# Side-chain preferences of a nanobody against a DUF6673 protein

The target is a DUF6673 domain-containing protein from Erysipelotrichales: MSQYKIPEWEINGVKLPFDFDDLDTMERYKKALAQMNKDAKTVIVEGDRAEIIKSHYDIFSKVYDTIFGEGTSEKIFKGKANLRQCFETYDNFVEFVKQCRNRSDNAYNQRMQKYIGKDKRNKRKHK

The starting binder is a nanobody (VHH): QVQLQESGGGLVQAGGSLRLSCAASGTTFSSSVVGWYRQAPGKEREFVAAIYVVGATNYADSVKGRFTISRDNAKNTVYLQMNSLKPEDTAVYYCAVYDLLSYSGRIRPYWGQGTQVTVSS

A model of the two together, with the target as the first chain:
Amino acid sequence: MSQYKIPEWEINGVKLPFDFDDLDTMERYKKALAQMNKDAKTVIVEGDRAEIIKSHYDIFSKVYDTIFGEGTSEKIFKGKANLRQCFETYDNFVEFVKQCRNRSDNAYNQRMQKYIGKDKRNKRKHK
Amino acid sequence: QVQLQESGGGLVQAGGSLRLSCAASGTTFSSSVVGWYRQAPGKEREFVAAIYVVGATNYADSVKGRFTISRDNAKNTVYLQMNSLKPEDTAVYYCAVYDLLSYSGRIRPYWGQGTQVTVSS
């Protein structure tokens, strides 16, 4: 349909659509990050390593389930809580979102260059 | 093995700003939780701020809106930007790191030596 097909985050054999320009997607994304920020304040960082692993796994699971739907984290992690995998998977997700943002920002900047050129011809100051 | 170096402390007038830095070796901040604590003379060490692996931040109520913790993973360094400083912020500030990927059945923080912050009226 349009040239900007909805990107998919591909992780551990799972393909998850993520449209950085879609309002509902961005609302779920912002909700997930807000909840993660709140929950991170209670995550276990000291003491028993098994409790540390479980608490982090639970935080990340909630992020993906909120963004992509219930059951998503189970598909990604296959029911296995591994702390290194939790961090590596989240790093991969953050990088994927950053690339989506950069693509959207670049398209926006190209459109705005037309308007900035108009402003210069009209002798208006840039911000 | 883990070594932490705080810097950026000093004397500043009330209302002023300072930026503290915590640089580390022997651990990776991108997979660690890093916190700032402070201890005034005769008082117990108290929590100031933390930044978690996922980038979420937490602040003590007494510093919310004035202090900002941030992390530069490329430099393996955590910062505490302290604005609108008050005399009650006077303390030794300590960096603590919780290395979550260390090979240990229990995780305990590693502490820096501290940097003095003095806020005069």

The site is largely helical, with a loop that includes target V45, E46 and G47. The binder's CDR2 lies against target M36, N37, A40 and K41, its CDR3 follows the loop, and all three CDRs reach target F87. Numbering is sequential along each chain and follows no antibody scheme.

All structures and binding effects described here are predicted, not measured. Each round mutates the best binder so far, called the reference.

## Round 1: V33->T + Y52->R

The binder bearing V33->T + Y52->R is predicted to engage the target less tightly than the reference, here the starting design. Both original residues touch target V45, and Y52 also lies against target A40, K41 and V43. The variant cannot be placed reliably, but more polar side chains plausibly suit this largely nonpolar patch less well.

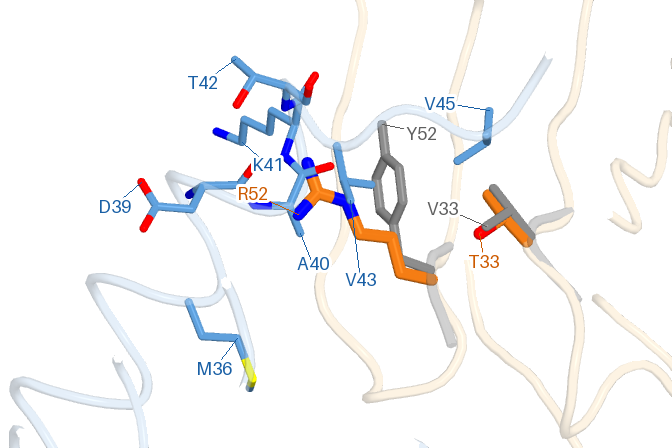
Y52->R + V33->T on the reference pose near target K41 and V45, with old side chains gray, new ones orange and target residues blue. Here and below, any dashes link polar atoms that lie close in one sampled model; some don't hold up in repeat predictions, and the text doesn't count them.

## Round 2: T57->A + I107->H

The T57->A + I107->H variant is expected to bind more weakly than the reference. Binder T57 only grazes the target, whereas I107 rests on target I52 and shares a backbone hydrogen bond with target G47. Histidine may fit that aliphatic contact poorly, although no dependable structure supports the inference.

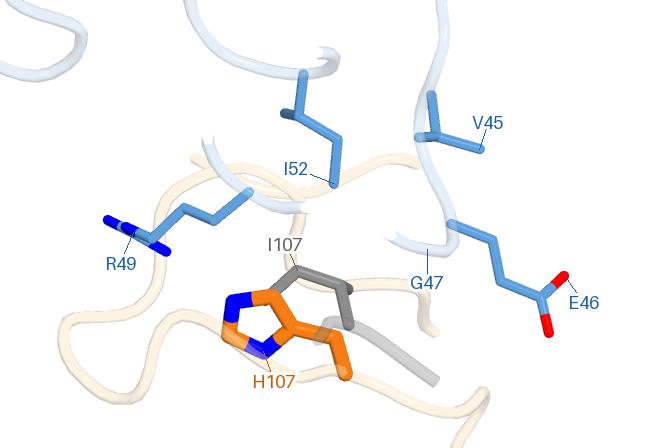
I107->H on the reference pose, beside target G47 and I52.

## Round 3: Y52->R + V53->L

Relative to the reference, Y52->R + V53->L lowers predicted affinity. Arginine again replaces the ring beside target K41, where like charges could repel, and leucine enlarges the side chain meeting target F87. The new contacts are uncertain, and either mutation could be responsible.

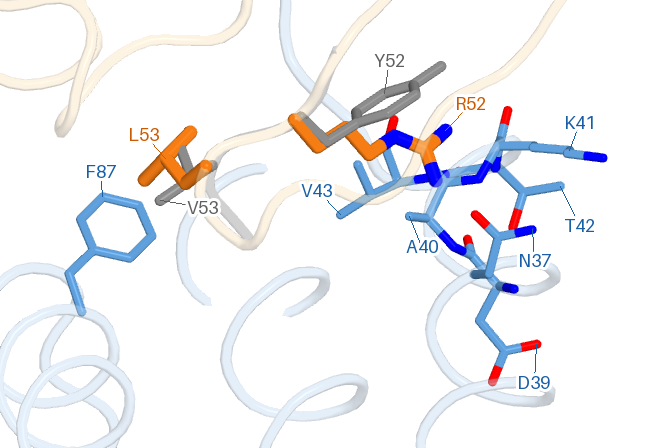
Y52->R + V53->L on the reference pose, near target K41 and F87.

## Round 4: A56->H + N58->Q

The predicted effect of A56->H + N58->Q is weaker binding. In the reference, A56 sits against target N37, and N58 against target K41. Both replacements are larger and may crowd the helix, though the modelled complex is too uncertain to show this.

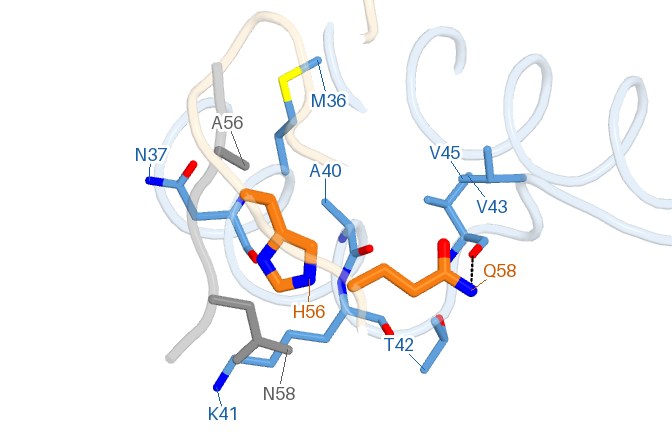
A56->H + N58->Q with target N37 and K41.

## Round 5: V54->I + L101->Y

Prediction judges V54->I + L101->Y detrimental. Binder V54 nestles among target M36, F60 and Y90, while binder L101 meets target L83, R84 and F87. The variant has no trustworthy placement; one or both of these sites may lack room for extra bulk.

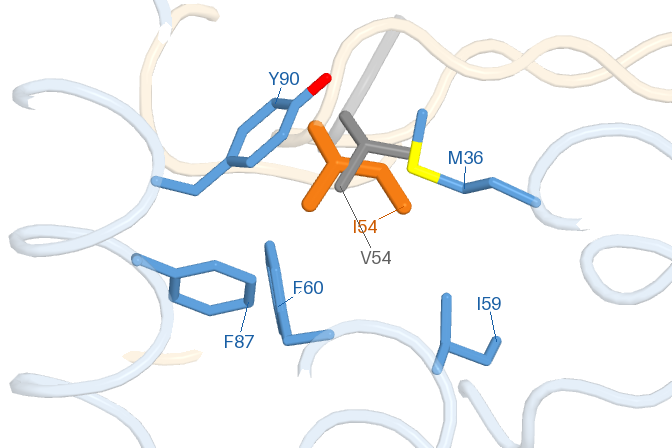
V54->I with target M36, F60 and Y90.

## Round 6: Y98->A + L100->I

For Y98->A + L100->I, computed affinity is lower than that of the reference. Alanine removes the ring covering target V45 and E46, and isoleucine moves the branch point of a side chain lying among target V45, H56 and F87. Poorer packing is a reasonable inference, but the new geometry is unresolved.

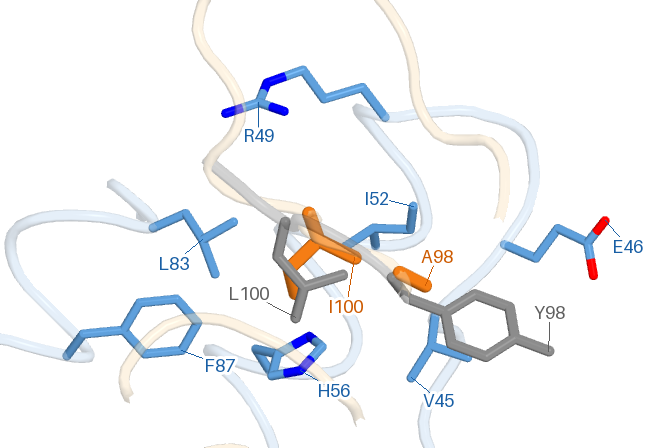
Y98->A + L100->I on the reference pose, near target V45, E46 and F87.

## Round 7: V54->Y + L100->I

The binder bearing V54->Y + L100->I is expected to hold the target less tightly than the reference does. No clear binding mode emerges, but tyrosine may overfill the space beside target M36, F60 and Y90. L100->I appears in a second unfavorable pair, which casts suspicion on it without isolating its effect.

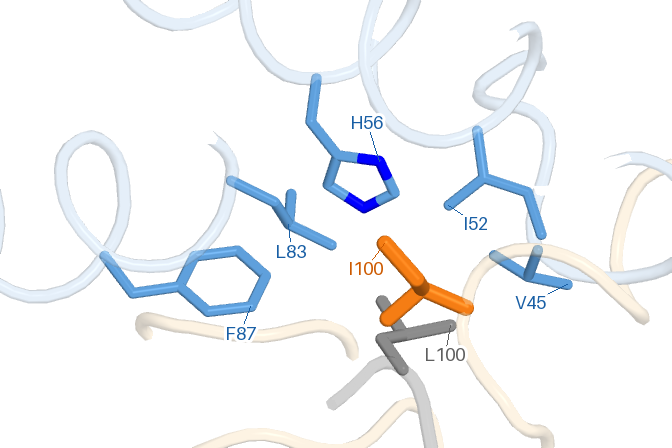
L100->I on the reference pose, among target V45, H56 and F87.

## Round 8: Y52->R + V53->I

The Y52->R + V53->I variant is predicted to show weaker binding than the reference. Isoleucine is a conservative change beside target F87, so loss of the ring against target A40 and K41 is the more obvious suspect. The variant's own contacts cannot be assigned.

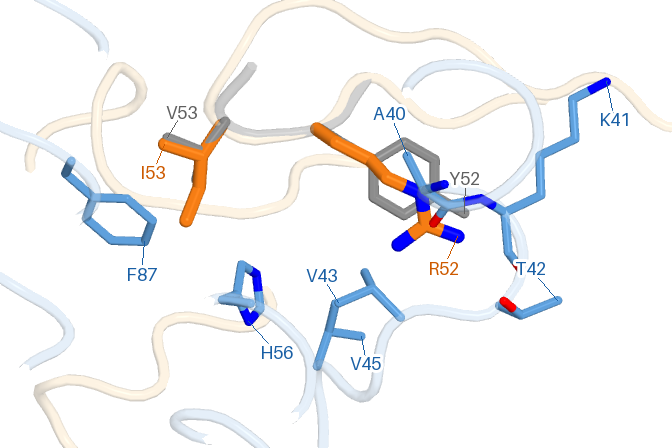
Y52->R + V53->I on the reference pose, near target A40, K41 and F87.

## Round 9: S30->K + S31->R

Against the reference, S30->K + S31->R raises predicted affinity greatly. Binder S30 has no steady contact, and S31 touches only target F87. Both longer, positive replacements form salt bridges with target D91, and R31 keeps the F87 contact. Charge pairing appears to outweigh the contacts lost between binder Y52 and target V45 and between binder L100 and target F87. This variant becomes the reference.

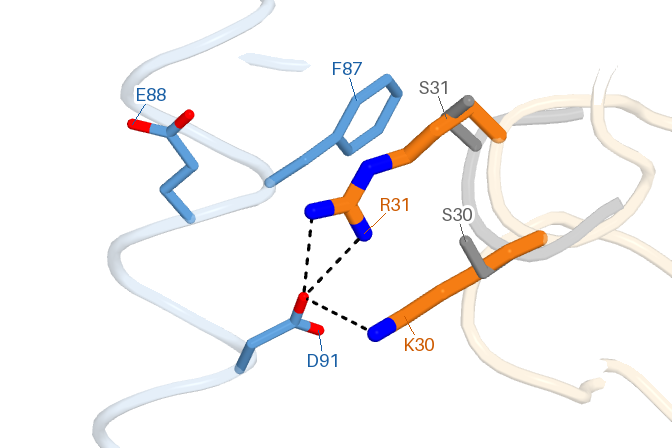
S30->K + S31->R with target F87, E88 and D91.

## Round 10: Y52->S + R106->I

The expected effect of Y52->S + R106->I is much weaker binding. Serine is probably too small to replace tyrosine against target A40 and K41, while isoleucine puts a branched side chain where arginine meets target G47. Without a credible model of the complex, neither explanation can be checked.

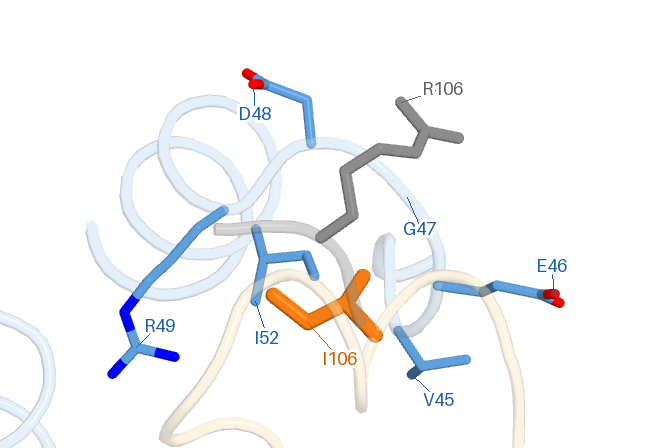
R106->I on the reference pose, near target G47 and D48.

## Round 11: S32->N + R108->S

The computed verdict on S32->N + R108->S is unfavorable. Binder position 32 has no steady contact before or after, and position 108 only brushes target E46 in both forms. Binder L100 loses its contact with target H56, hinting at an indirect effect, but the local contacts do not explain the result.

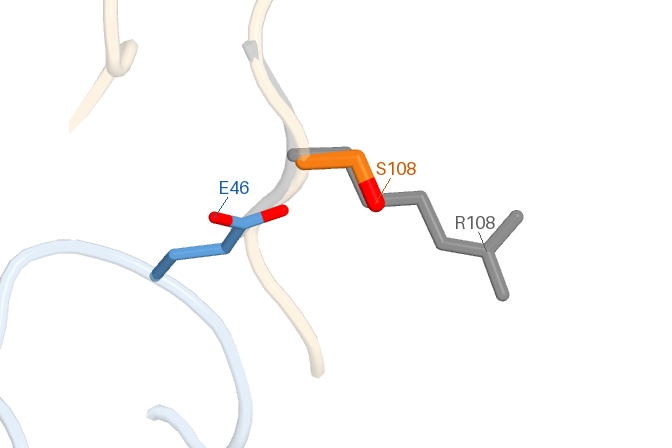
R108->S beside target E46.

## Round 12: R31->W + Y98->L

For R31->W + Y98->L, modelled affinity falls below that of the reference. Tryptophan lies against target F87 and D91 but gives up the salt bridge. Leucine retains the contacts with target V45 and E46, and binder L100 regains target F87. The cost may lie in the lost polar bond or in the smaller side chain at binder position 98.

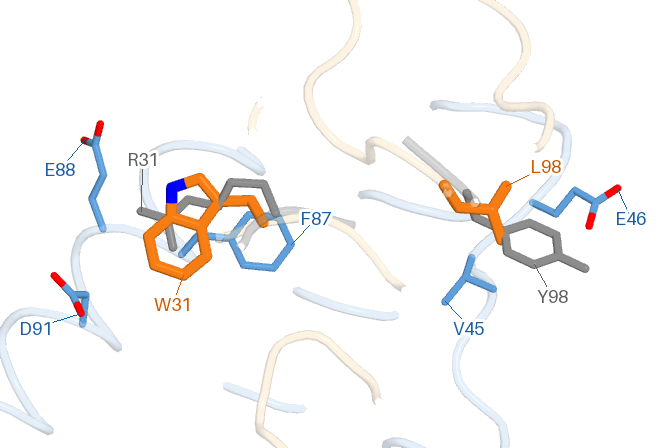
R31->W + Y98->L with target V45, E46, F87 and D91.

## Round 13: Y103->S + G105->M

The binder bearing Y103->S + G105->M is predicted to engage the target more tightly than the reference. Binder Y103 has no steady partner, and serine just reaches target R49. Methionine keeps glycine's backbone hydrogen bond with R49, while binder L100 loses its own. These contacts do not account for the gain. Both mutations are carried forward.

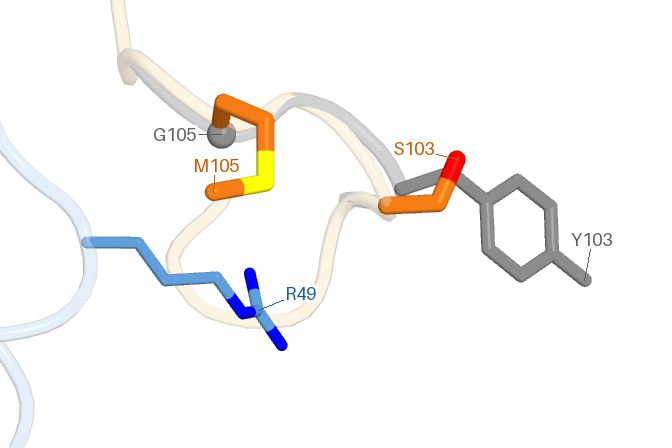
Y103->S + G105->M beside target R49.

## Round 14: Y52->R + V53->I

On the updated reference, Y52->R + V53->I is expected to give far weaker binding. As in round 8, the pair replaces the ring on target A40, K41 and V43 and the valine on target F87, and no reliable arrangement results. The gains elsewhere apparently cannot compensate.

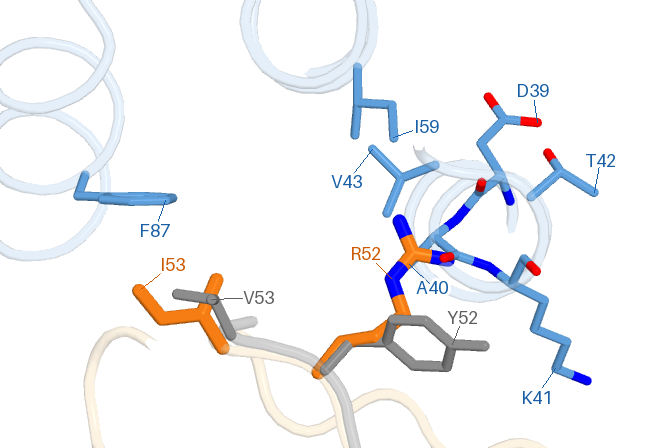
Y52->R + V53->I on the reference pose, near target K41, V43 and F87.

## Round 15: R31->Y + S102->G

With the reference as baseline, R31->Y + S102->G raises predicted affinity. Tyrosine trades the salt bridge for a hydrogen bond to target D91 and spreads across target F87, E88 and D91. Unlike tryptophan, it combines ring packing with a polar bond, which may explain the difference.

Glycine may also contribute: it keeps the backbone hydrogen bond to target R49, while binder L100 recovers its own and loses contact with target H56. Both mutations enter the reference.

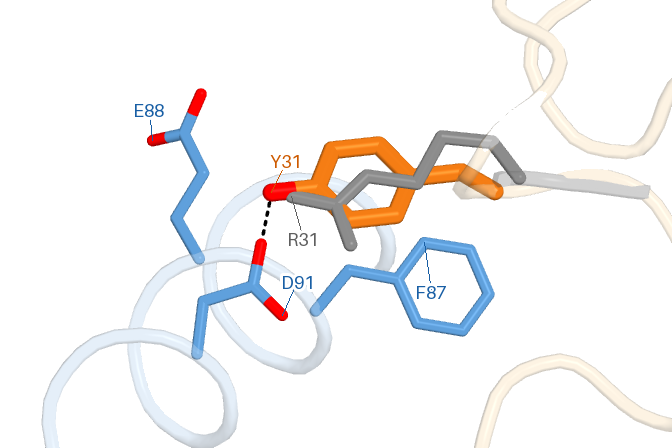
R31->Y with target F87, E88 and D91.

## Round 16: A56->N + L101->R

The predicted effect of A56->N + L101->R is a large loss of binding. Arginine brings a positive charge to where leucine meets target L83, F87 and the like-charged R84, and asparagine adds bulk beside target N37. Either could disrupt the fit, though the variant's position on the target is uncertain.

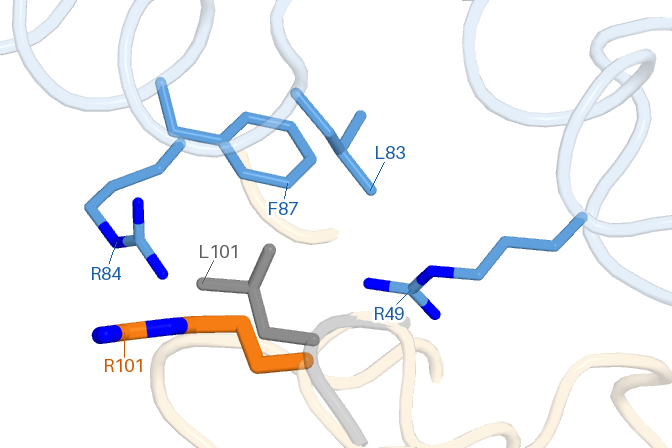
L101->R with target L83, R84 and F87.

## The resulting design and the target's preferences

The best design comes from round 15. It carries S30->K + S31->Y + S102->G + Y103->S + G105->M, has a confidently modelled interface, and is predicted to bind far better than the start.

Its sequence is: QVQLQESGGGLVQAGGSLRLSCAASGTTFKYSVVGWYRQAPGKEREFVAAIYVVGATNYADSVKGRFTISRDNAKNTVYLQMNSLKPEDTAVYYCAVYDLLGSSMRIRPYWGQGTQVTVSS

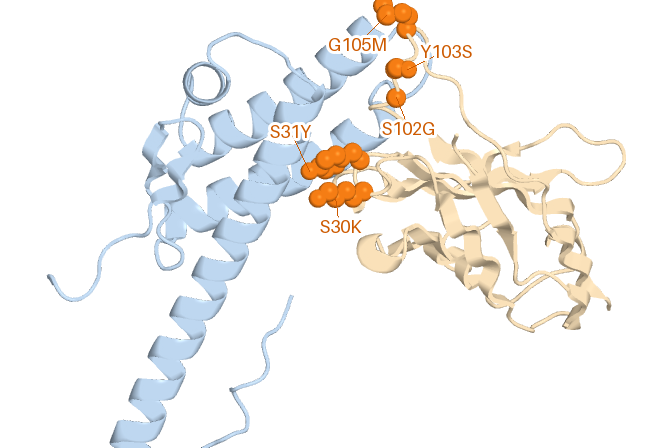
The final complex, with the target pale blue, the binder pale orange and side chains that differ from the start as orange spheres.

In CDR1, the predictions favor side chains that reach and bond with target D91: lysine at binder position 30, and at 31 arginine or, in the best design, tyrosine. In CDR2, they favor keeping aromatic Y52 against target A40 and K41, compact hydrophobic V53 and V54 against the target's aromatic residues, and a small A56.

In CDR3, they favor retaining Y98, L100, L101 and I107 for packing, along with the backbone hydrogen bonds to target G47 and R49. Binder G102, S103 and M105 accompany predicted gains without a clear side-chain explanation.

The changes to avoid, on these predictions, are arginine or serine at binder position 52, extra bulk at 53, 54 and 56, and polar or charged replacements at 101 and 107. Because every round changes two residues, each single-position preference remains an inference.